A tryptophan, with its broad, flat indole ring, sits on a helix at the binding site of the target, a DUF3240 domain-containing protein.

Target sequence: MKFVWIFCNQSIAPEIIELLESIEVDGYTVWRHVLGHHRGCRTHWADAVWPGENWAILVVENAGKAWYLTEELKKMKQRRAIHHAGLRVFVQDGELMV

Starting design, an 86-residue minibinder: SEAERKNRAALFRESMNFLKKGGSLKELISLLKTDDKEGLEKLEKFSKKKKLTAKEISEAAAIIVEIANDGDQKRVAAKLGFKLKN

Modelled complex:
């Protein structure tokens, strides 16, 4: 199976959730209020440099849905001209054991 | 590869849309020459239903993408009228 990790600003999360629902993903897990640092975007800890919160969303799906999701997220990032640190998507292989 | 990922994404999208519009799952299965017997059995079970739910349509499309070999992708793309990347 594919583990699709989506890191985004809260402002685009509703559109991402809508996309997940459109392909009937089995489920997703959301971590809200995540902190992160990207090289070239210097912030002090606890500073409000970026308004809003960051989310991490995990989707575990088969390759077909995973690749469709990643392609649509690429289109979304381009269409909305999202800063490279404002939407990051990683895919890793894994197994469902239970 | 990027081309393979785009082809699998297109195959999922187009198969799902075909089934949502009332297209025949049996017709898609007939194009699959894969030797993945377990995947074909799962698809055959769906094809026996008179109507598929949105969840079942999404799952059937996902199985097609999982089991389709290169020849299968070409046959499905020709049937559904979309182009594969090289």
């Amino acid at each position: 199976m594919k583990f699709v990790w989506i890191f985004c600003n809260q402002s685009i999360a509703p559109e991402i959730i809508e996309l997940l629902e459109s392909i009937e993903v089995d489920g997703y897990t959301v971590w809200r209020h995540v902190l992160g640092h990207h090289r070239g975007c210097r912030t002090h800890w606890a500073d409000a440099v970026w308004p809003g919160e960051n989310w991490a969303i995990l989707v575990v799906e088969n390759a077909g849905k995973a690749w469709y999701l990643t392609e649509e997220l690429k289109k979304m990032k381009q269409r909305r001209a999202i800063h490279h640190a404002g939407l990051r998507v990683f895919v890793q292989d894994g197994e469902l054991m239970v | 590869s990027e081309a393979e990922r785009k082809n699998r994404a297109a195959l999922f999208r187009e198969s799902m849309n075909f089934l949502k519009k009332g297209g025949s799952l049996k017709e898609l299965i007939s194009l699959l020459k894969t030797d993945d017997k377990e995947g074909l059995e799962k698809l055959e079970k769906f094809s026996k239903k008179k109507k598929l739910t949105a969840k079942e349509i999404s799952e059937a499309a996902a199985i097609i993408v999982e089991i389709a070999n290169d020849g299968d992708q070409k046959r499905v793309a020709a049937k559904l009228g979309f182009k594969l990347k090289n």

All structures and binding effects here are computational estimates, which only experiments could confirm.

The binder meets the target with two helices. On helix 1, Arg5, Arg8 and Ala9 gather around the target's Trp67, while Phe12 rests against the target's Ile23, Gly64, Lys65 and Tyr68. On helix 4, Lys55 forms a salt bridge with target Asp26, Ser58 makes hydrogen bonds, and Val65 covers target Gly64.

How does R13K+A62S compare with the starting design?

Prediction: It is superior by the score and becomes the current lead. On helix 1, Lys13 lies against target Tyr68 and near the positive target Lys75, as arginine did. On helix 4, Ser62 trades alanine's contact with target Lys65 for a hydrogen bond to target Asn62. The new hydroxyl may help, but this pair does not separate the two effects.

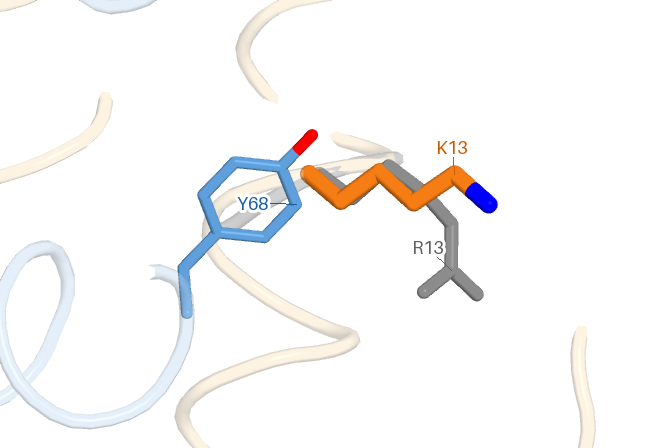
R13K beside target Tyr68, with the old side chain gray, the new one orange and target residues blue. Only one of the repeated predictions is pictured each time, with dashes for its possible hydrogen bonds; the discussion ignores those that don't recur across predictions.

What follows from shortening two acidic side chains on helix 4 with E59D+E66D?

Prediction: The design is superior by the score, and both mutations carry forward. Neither glutamate had a steady partner on the target. Asp59 now forms a salt bridge with target Lys65, despite nearing the negative target Asp26, and Asp66 touches target Asn62. Binder Ser62 gives up its hydrogen bond and settles against target Lys65. The new charge pairing plausibly outweighs these costs.

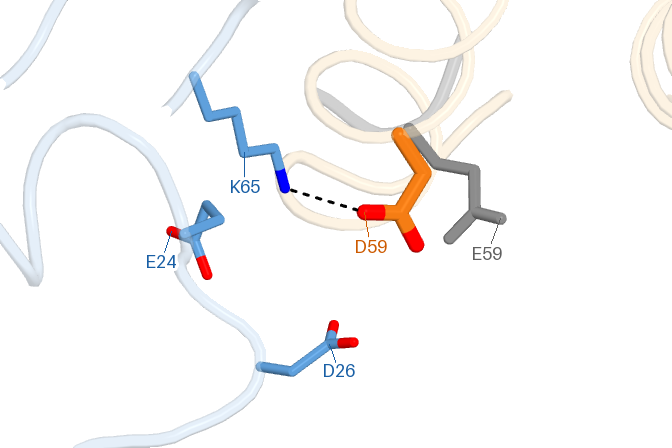
E59D with target Glu24, Asp26 and Lys65.

How does R5M+K13Q, on helix 1, fare?

Prediction: By the score it is far inferior to the current lead. Met5 still touches target Trp67 and Gln13 still touches target Tyr68, but binder Ala9 loses contact with the tryptophan. Removing two positive charges may matter, though the contacts hardly explain so large a drop.

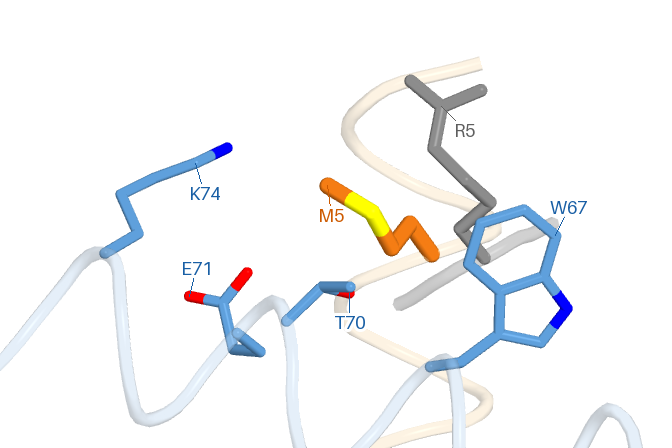
R5M with target Trp67, Thr70, Glu71 and Lys74.

What does V65W do on helix 4?

Prediction: It leaves the design far inferior by the score. Valine fits against target Gly64, whereas tryptophan only grazes it, and binder Arg8 and Ala9 both come away from target Trp67. Glycine lets a partner approach closely, so a bulky ring here probably disturbs how the helices sit.

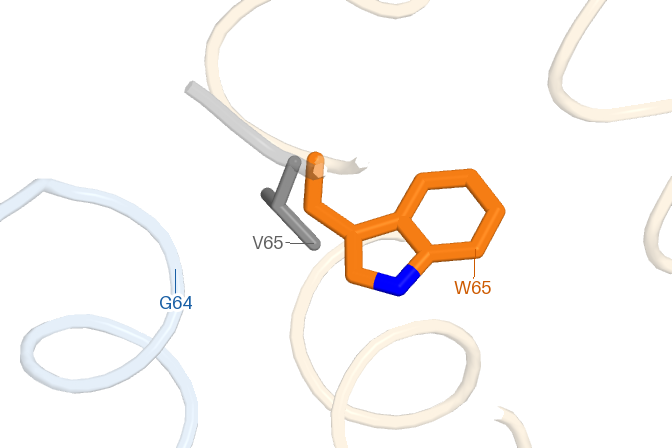
V65W opposite target Gly64.

Where does R5E+A9M rank?

Prediction: It is far inferior by the score, and the binder cannot be placed reliably on the target. In the current lead, Arg5 leans on target Trp67, and Ala9 nestles among target Trp67, Tyr68 and Glu71. Methionine may crowd that space, or the reversed charge may be unwelcome near the target's glutamate.

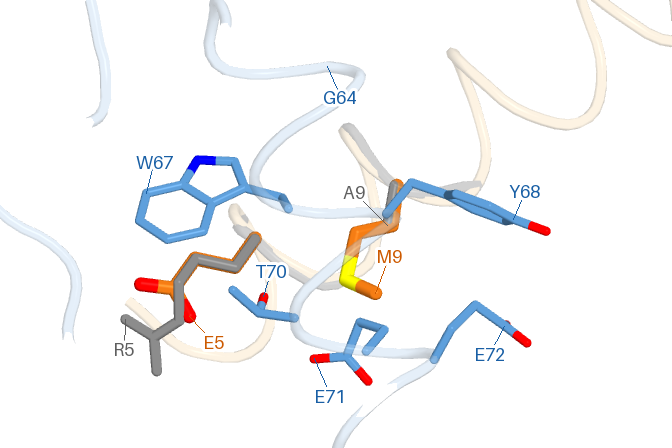
R5E+A9M laid onto the earlier design's pose, near target Trp67, Tyr68 and Glu71.

What is the effect of R8I on helix 1?

Prediction: Superior by the score, this design takes over as the current lead. Ile8 keeps arginine's contact with target Trp67 and also reaches target Ala63. The gain belongs to this lone mutation, probably because a branched hydrocarbon suits the nonpolar surface formed by an indole and a methyl group.

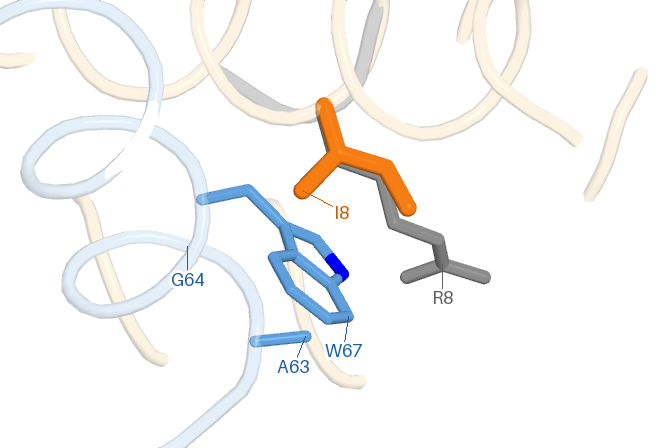
R8I with target Ala63, Gly64 and Trp67.

How does K13W compare with the current lead?

Prediction: The two are about level by the score, so Lys13 stays. Tryptophan touches target Tyr68 as lysine does, without placing a positive charge near target Lys75. Easing that repulsion and adding a ring apparently brings no net benefit.

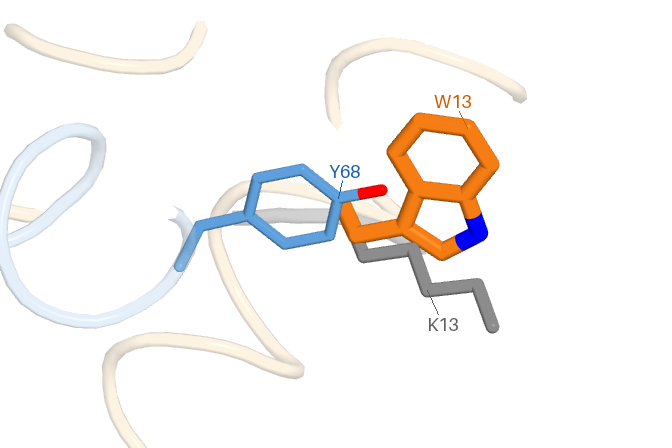
K13W beside target Tyr68.

What happens when R5W+A9Y puts two aromatic residues on helix 1?

Prediction: The result is far inferior by the score. No dependable bound arrangement emerges to replace the fit of binder Arg5 and Ala9 around target Trp67. As with methionine, overfilling the space at position 9 is a likely cause, but position 5 again changes with it.

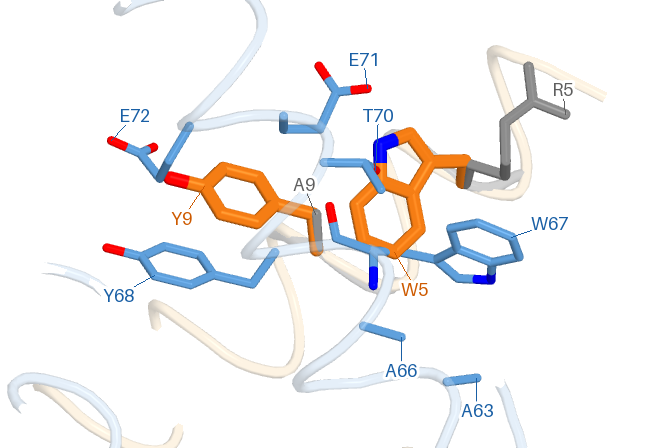
R5W+A9Y laid onto the earlier design's pose, near target Trp67, Tyr68 and Glu71.

How does R5M+F12Y perform?

Prediction: It is inferior by the score and is set aside. Met5 stays on target Trp67, and Tyr12 keeps phenylalanine's partners, but binder Met16 loses touch with target Ile23. The added hydroxyl may sit poorly in a largely nonpolar spot, or losing Arg5 may be the cost.

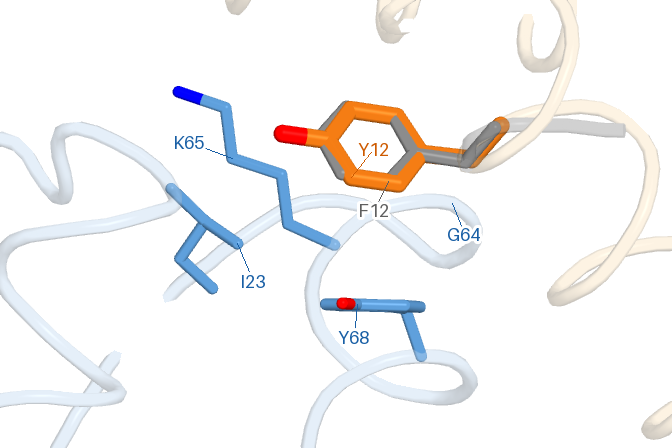
F12Y among target Ile23, Gly64, Lys65 and Tyr68.

What comes of restoring the starting residue with K13R?

Prediction: The score is essentially unchanged, and the current lead stands. Both side chains rest on target Tyr68 near target Lys75. This suggests that A62S supplied the gain in R13K+A62S, although the binder has since changed elsewhere.

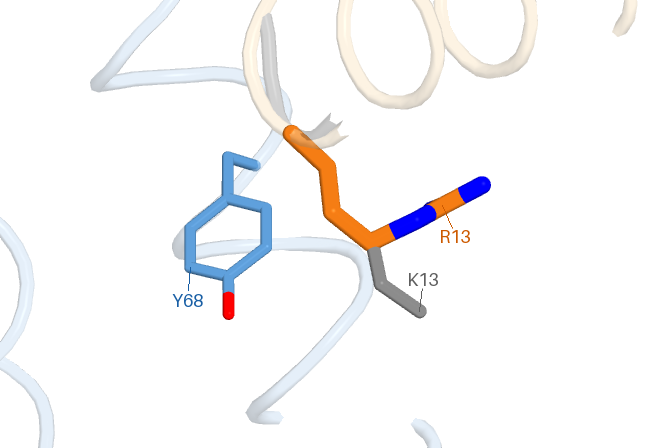
K13R next to target Tyr68.

Where does F12G+S58P, with a mutation on each contacting helix, stand?

Prediction: It is far inferior by the score, with no trustworthy placement on the target. Glycine removes the ring that spans target Ile23 and Tyr68. Proline removes the hydroxyl of Ser58, which hydrogen-bonds to target Lys65 and the backbone of target Ile23. Both replacements also tend to destabilize helices, so either could be responsible.

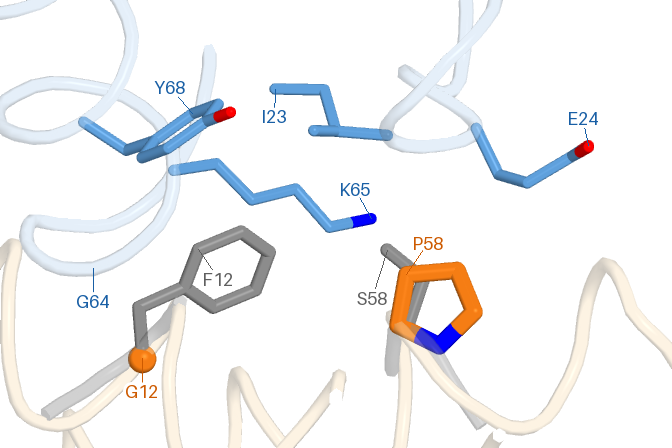
F12G+S58P laid onto the earlier design's pose, near target Ile23, Glu24, Lys65 and Tyr68.

What does introducing two asparagines with K20N+A54N do?

Prediction: The design is comparable by the score, and neither mutation is kept. On helix 1, Lys20 only brushes target Ser22, and Asn20 finds no lasting partner. On helix 4, Asn54 touches target Glu24 just as alanine does. Both positions seem peripheral.

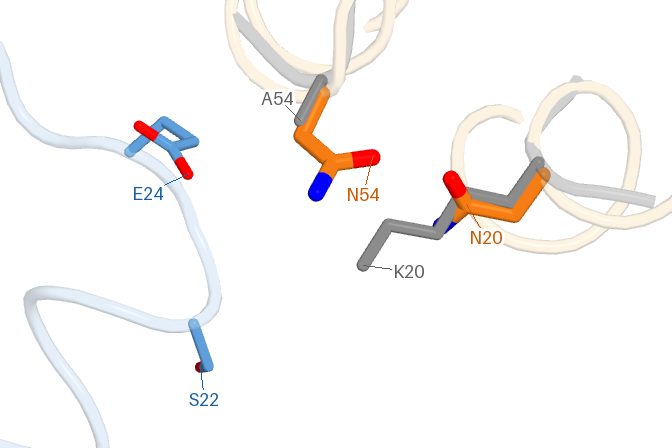
K20N+A54N with target Ser22 and Glu24.

How does R5W+F12H measure against the current lead?

Prediction: By the score it is far inferior, and its bound position is too uncertain to assign contacts. Histidine is smaller and more polar than phenylalanine and may cover target Ile23 and Tyr68 poorly. Replacing binder Arg5 with a large ring beside target Trp67 could also contribute.

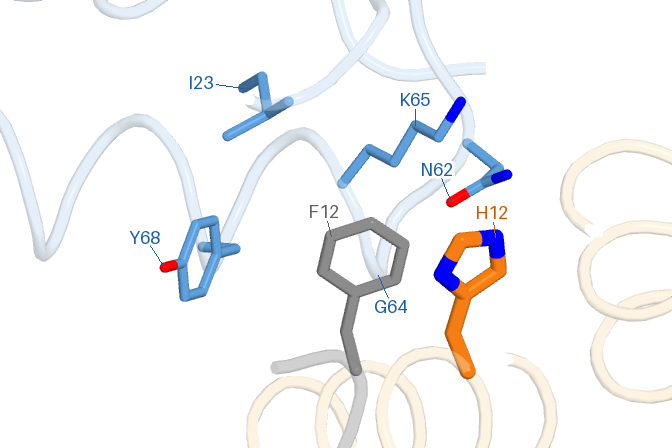
F12H with target Ile23, Gly64, Lys65 and Tyr68.

What results from K13R+K79F?

Prediction: It roughly ties by the score, leaving the current lead in place. Arg13 repeats lysine's contact with target Tyr68. Binder position 79, on helix 5, makes no sustained contact with the target as either lysine or phenylalanine.

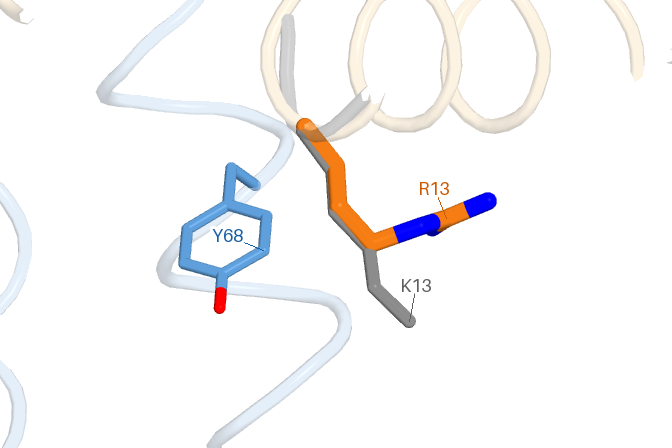
K13R alongside target Tyr68.

Where does I8Q+F12W, on helix 1, place the design?

Prediction: It comes out inferior by the score, so Ile8 and Phe12 are retained. Gln8 touches target Trp67 and hydrogen-bonds to it, but lacks isoleucine's contact with target Ala63. Trp12 meets the same target residues as phenylalanine, while binder Ala9 parts from target Glu71. Less nonpolar contact at position 8 or a bulkier ring at position 12 could account for the drop, which comes despite a further new hydrogen bond between binder Asp66 and target Asn62.

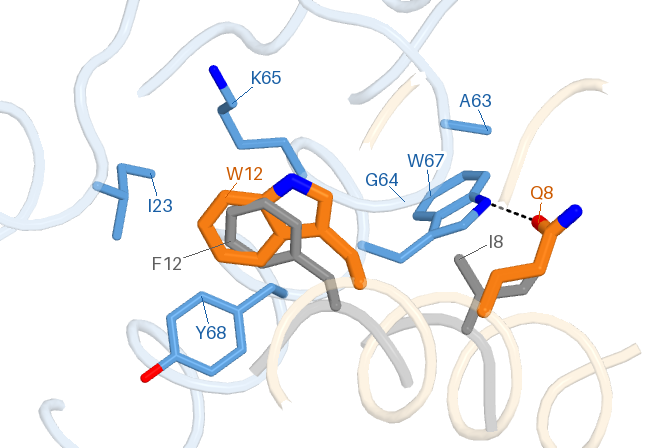
I8Q+F12W with target Ile23, Ala63, Trp67 and Tyr68.

How does R5K fare on its own?

Prediction: It is on a par by the score, so Arg5 remains. Lys5 also lies against target Trp67 but is no longer close to target Lys74. Binder Glu2 now forms a salt bridge with that target lysine while approaching the negative target Glu71. Either long, positive side chain appears to serve at position 5.

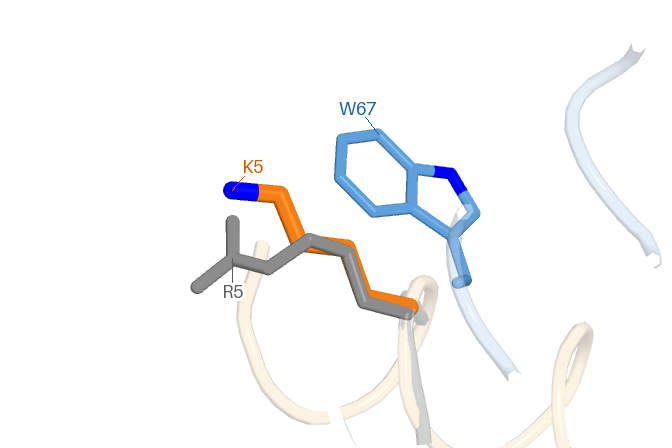
R5K beside target Trp67.

What happens when M16R+S62D adds a charge to each contacting helix?

Prediction: The design is about even by the score, and the current lead is unchanged. Arg16 keeps methionine's contact with target Ile23 and adds a hydrogen bond to the backbone of target Ser22. Asp62 stays against target Lys65 and hydrogen-bonds to the backbone of that residue and of target Gly64. However, it lies near the negative target Glu61, and binder Ser58 loses its hydrogen bond to target Lys65. These gains and losses may cancel.

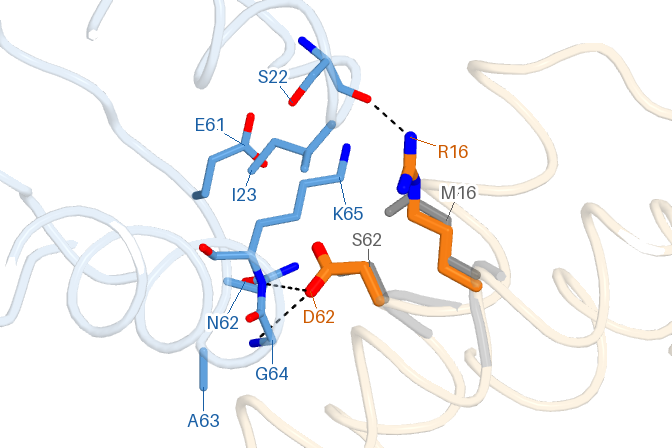
M16R+S62D with target Ser22, Ile23, Glu61, Gly64 and Lys65.

The best design overall carries R8I+R13K+E59D+A62S+E66D. It is far superior to the starting design by the score, and its interface is predicted with confidence.

Final sequence: SEAERKNIAALFKESMNFLKKGGSLKELISLLKTDDKEGLEKLEKFSKKKKLTAKEISDAASIIVDIANDGDQKRVAAKLGFKLKN

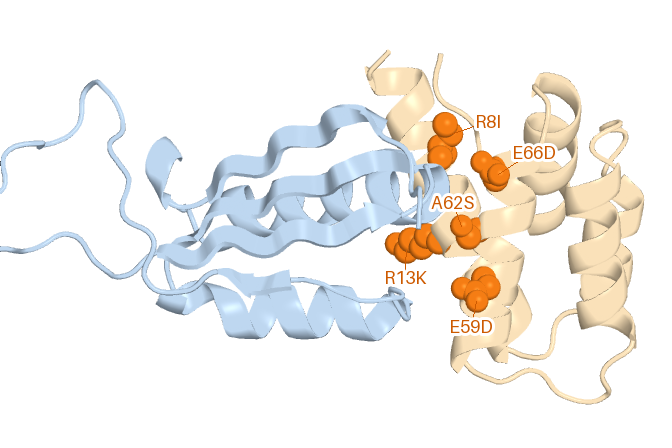
The whole final complex, with the target pale blue, the binder pale orange and the side chains that differ from the start as orange spheres.

For this target, the predictions favor a binder whose helix 1 fits closely against target Trp67 and Tyr68. That means a branched, nonpolar isoleucine at position 8, a small alanine at 9, and a phenylalanine at 12 reaching across to target Ile23. Position 5 does best with a long, positive side chain, either arginine or lysine. On helix 4, they favor a compact valine at 65 over target Gly64, a lysine at 55 paired with target Asp26, and short polar side chains around target Lys65: serines at 58 and 62 and an aspartate at 59. Binder positions 13, 20, 54 and 79 appear more tolerant.

The predictions argue against a bulky ring at binder position 65. They also disfavor designs that enlarge Ala9, replace Phe12, remove the positive charge at 5 or put proline at 58, though those mutations all come in pairs and their separate costs remain uncertain. Extra hydrogen bonds do not reliably improve predicted binding when they come with nearby like charges or lost nonpolar contact.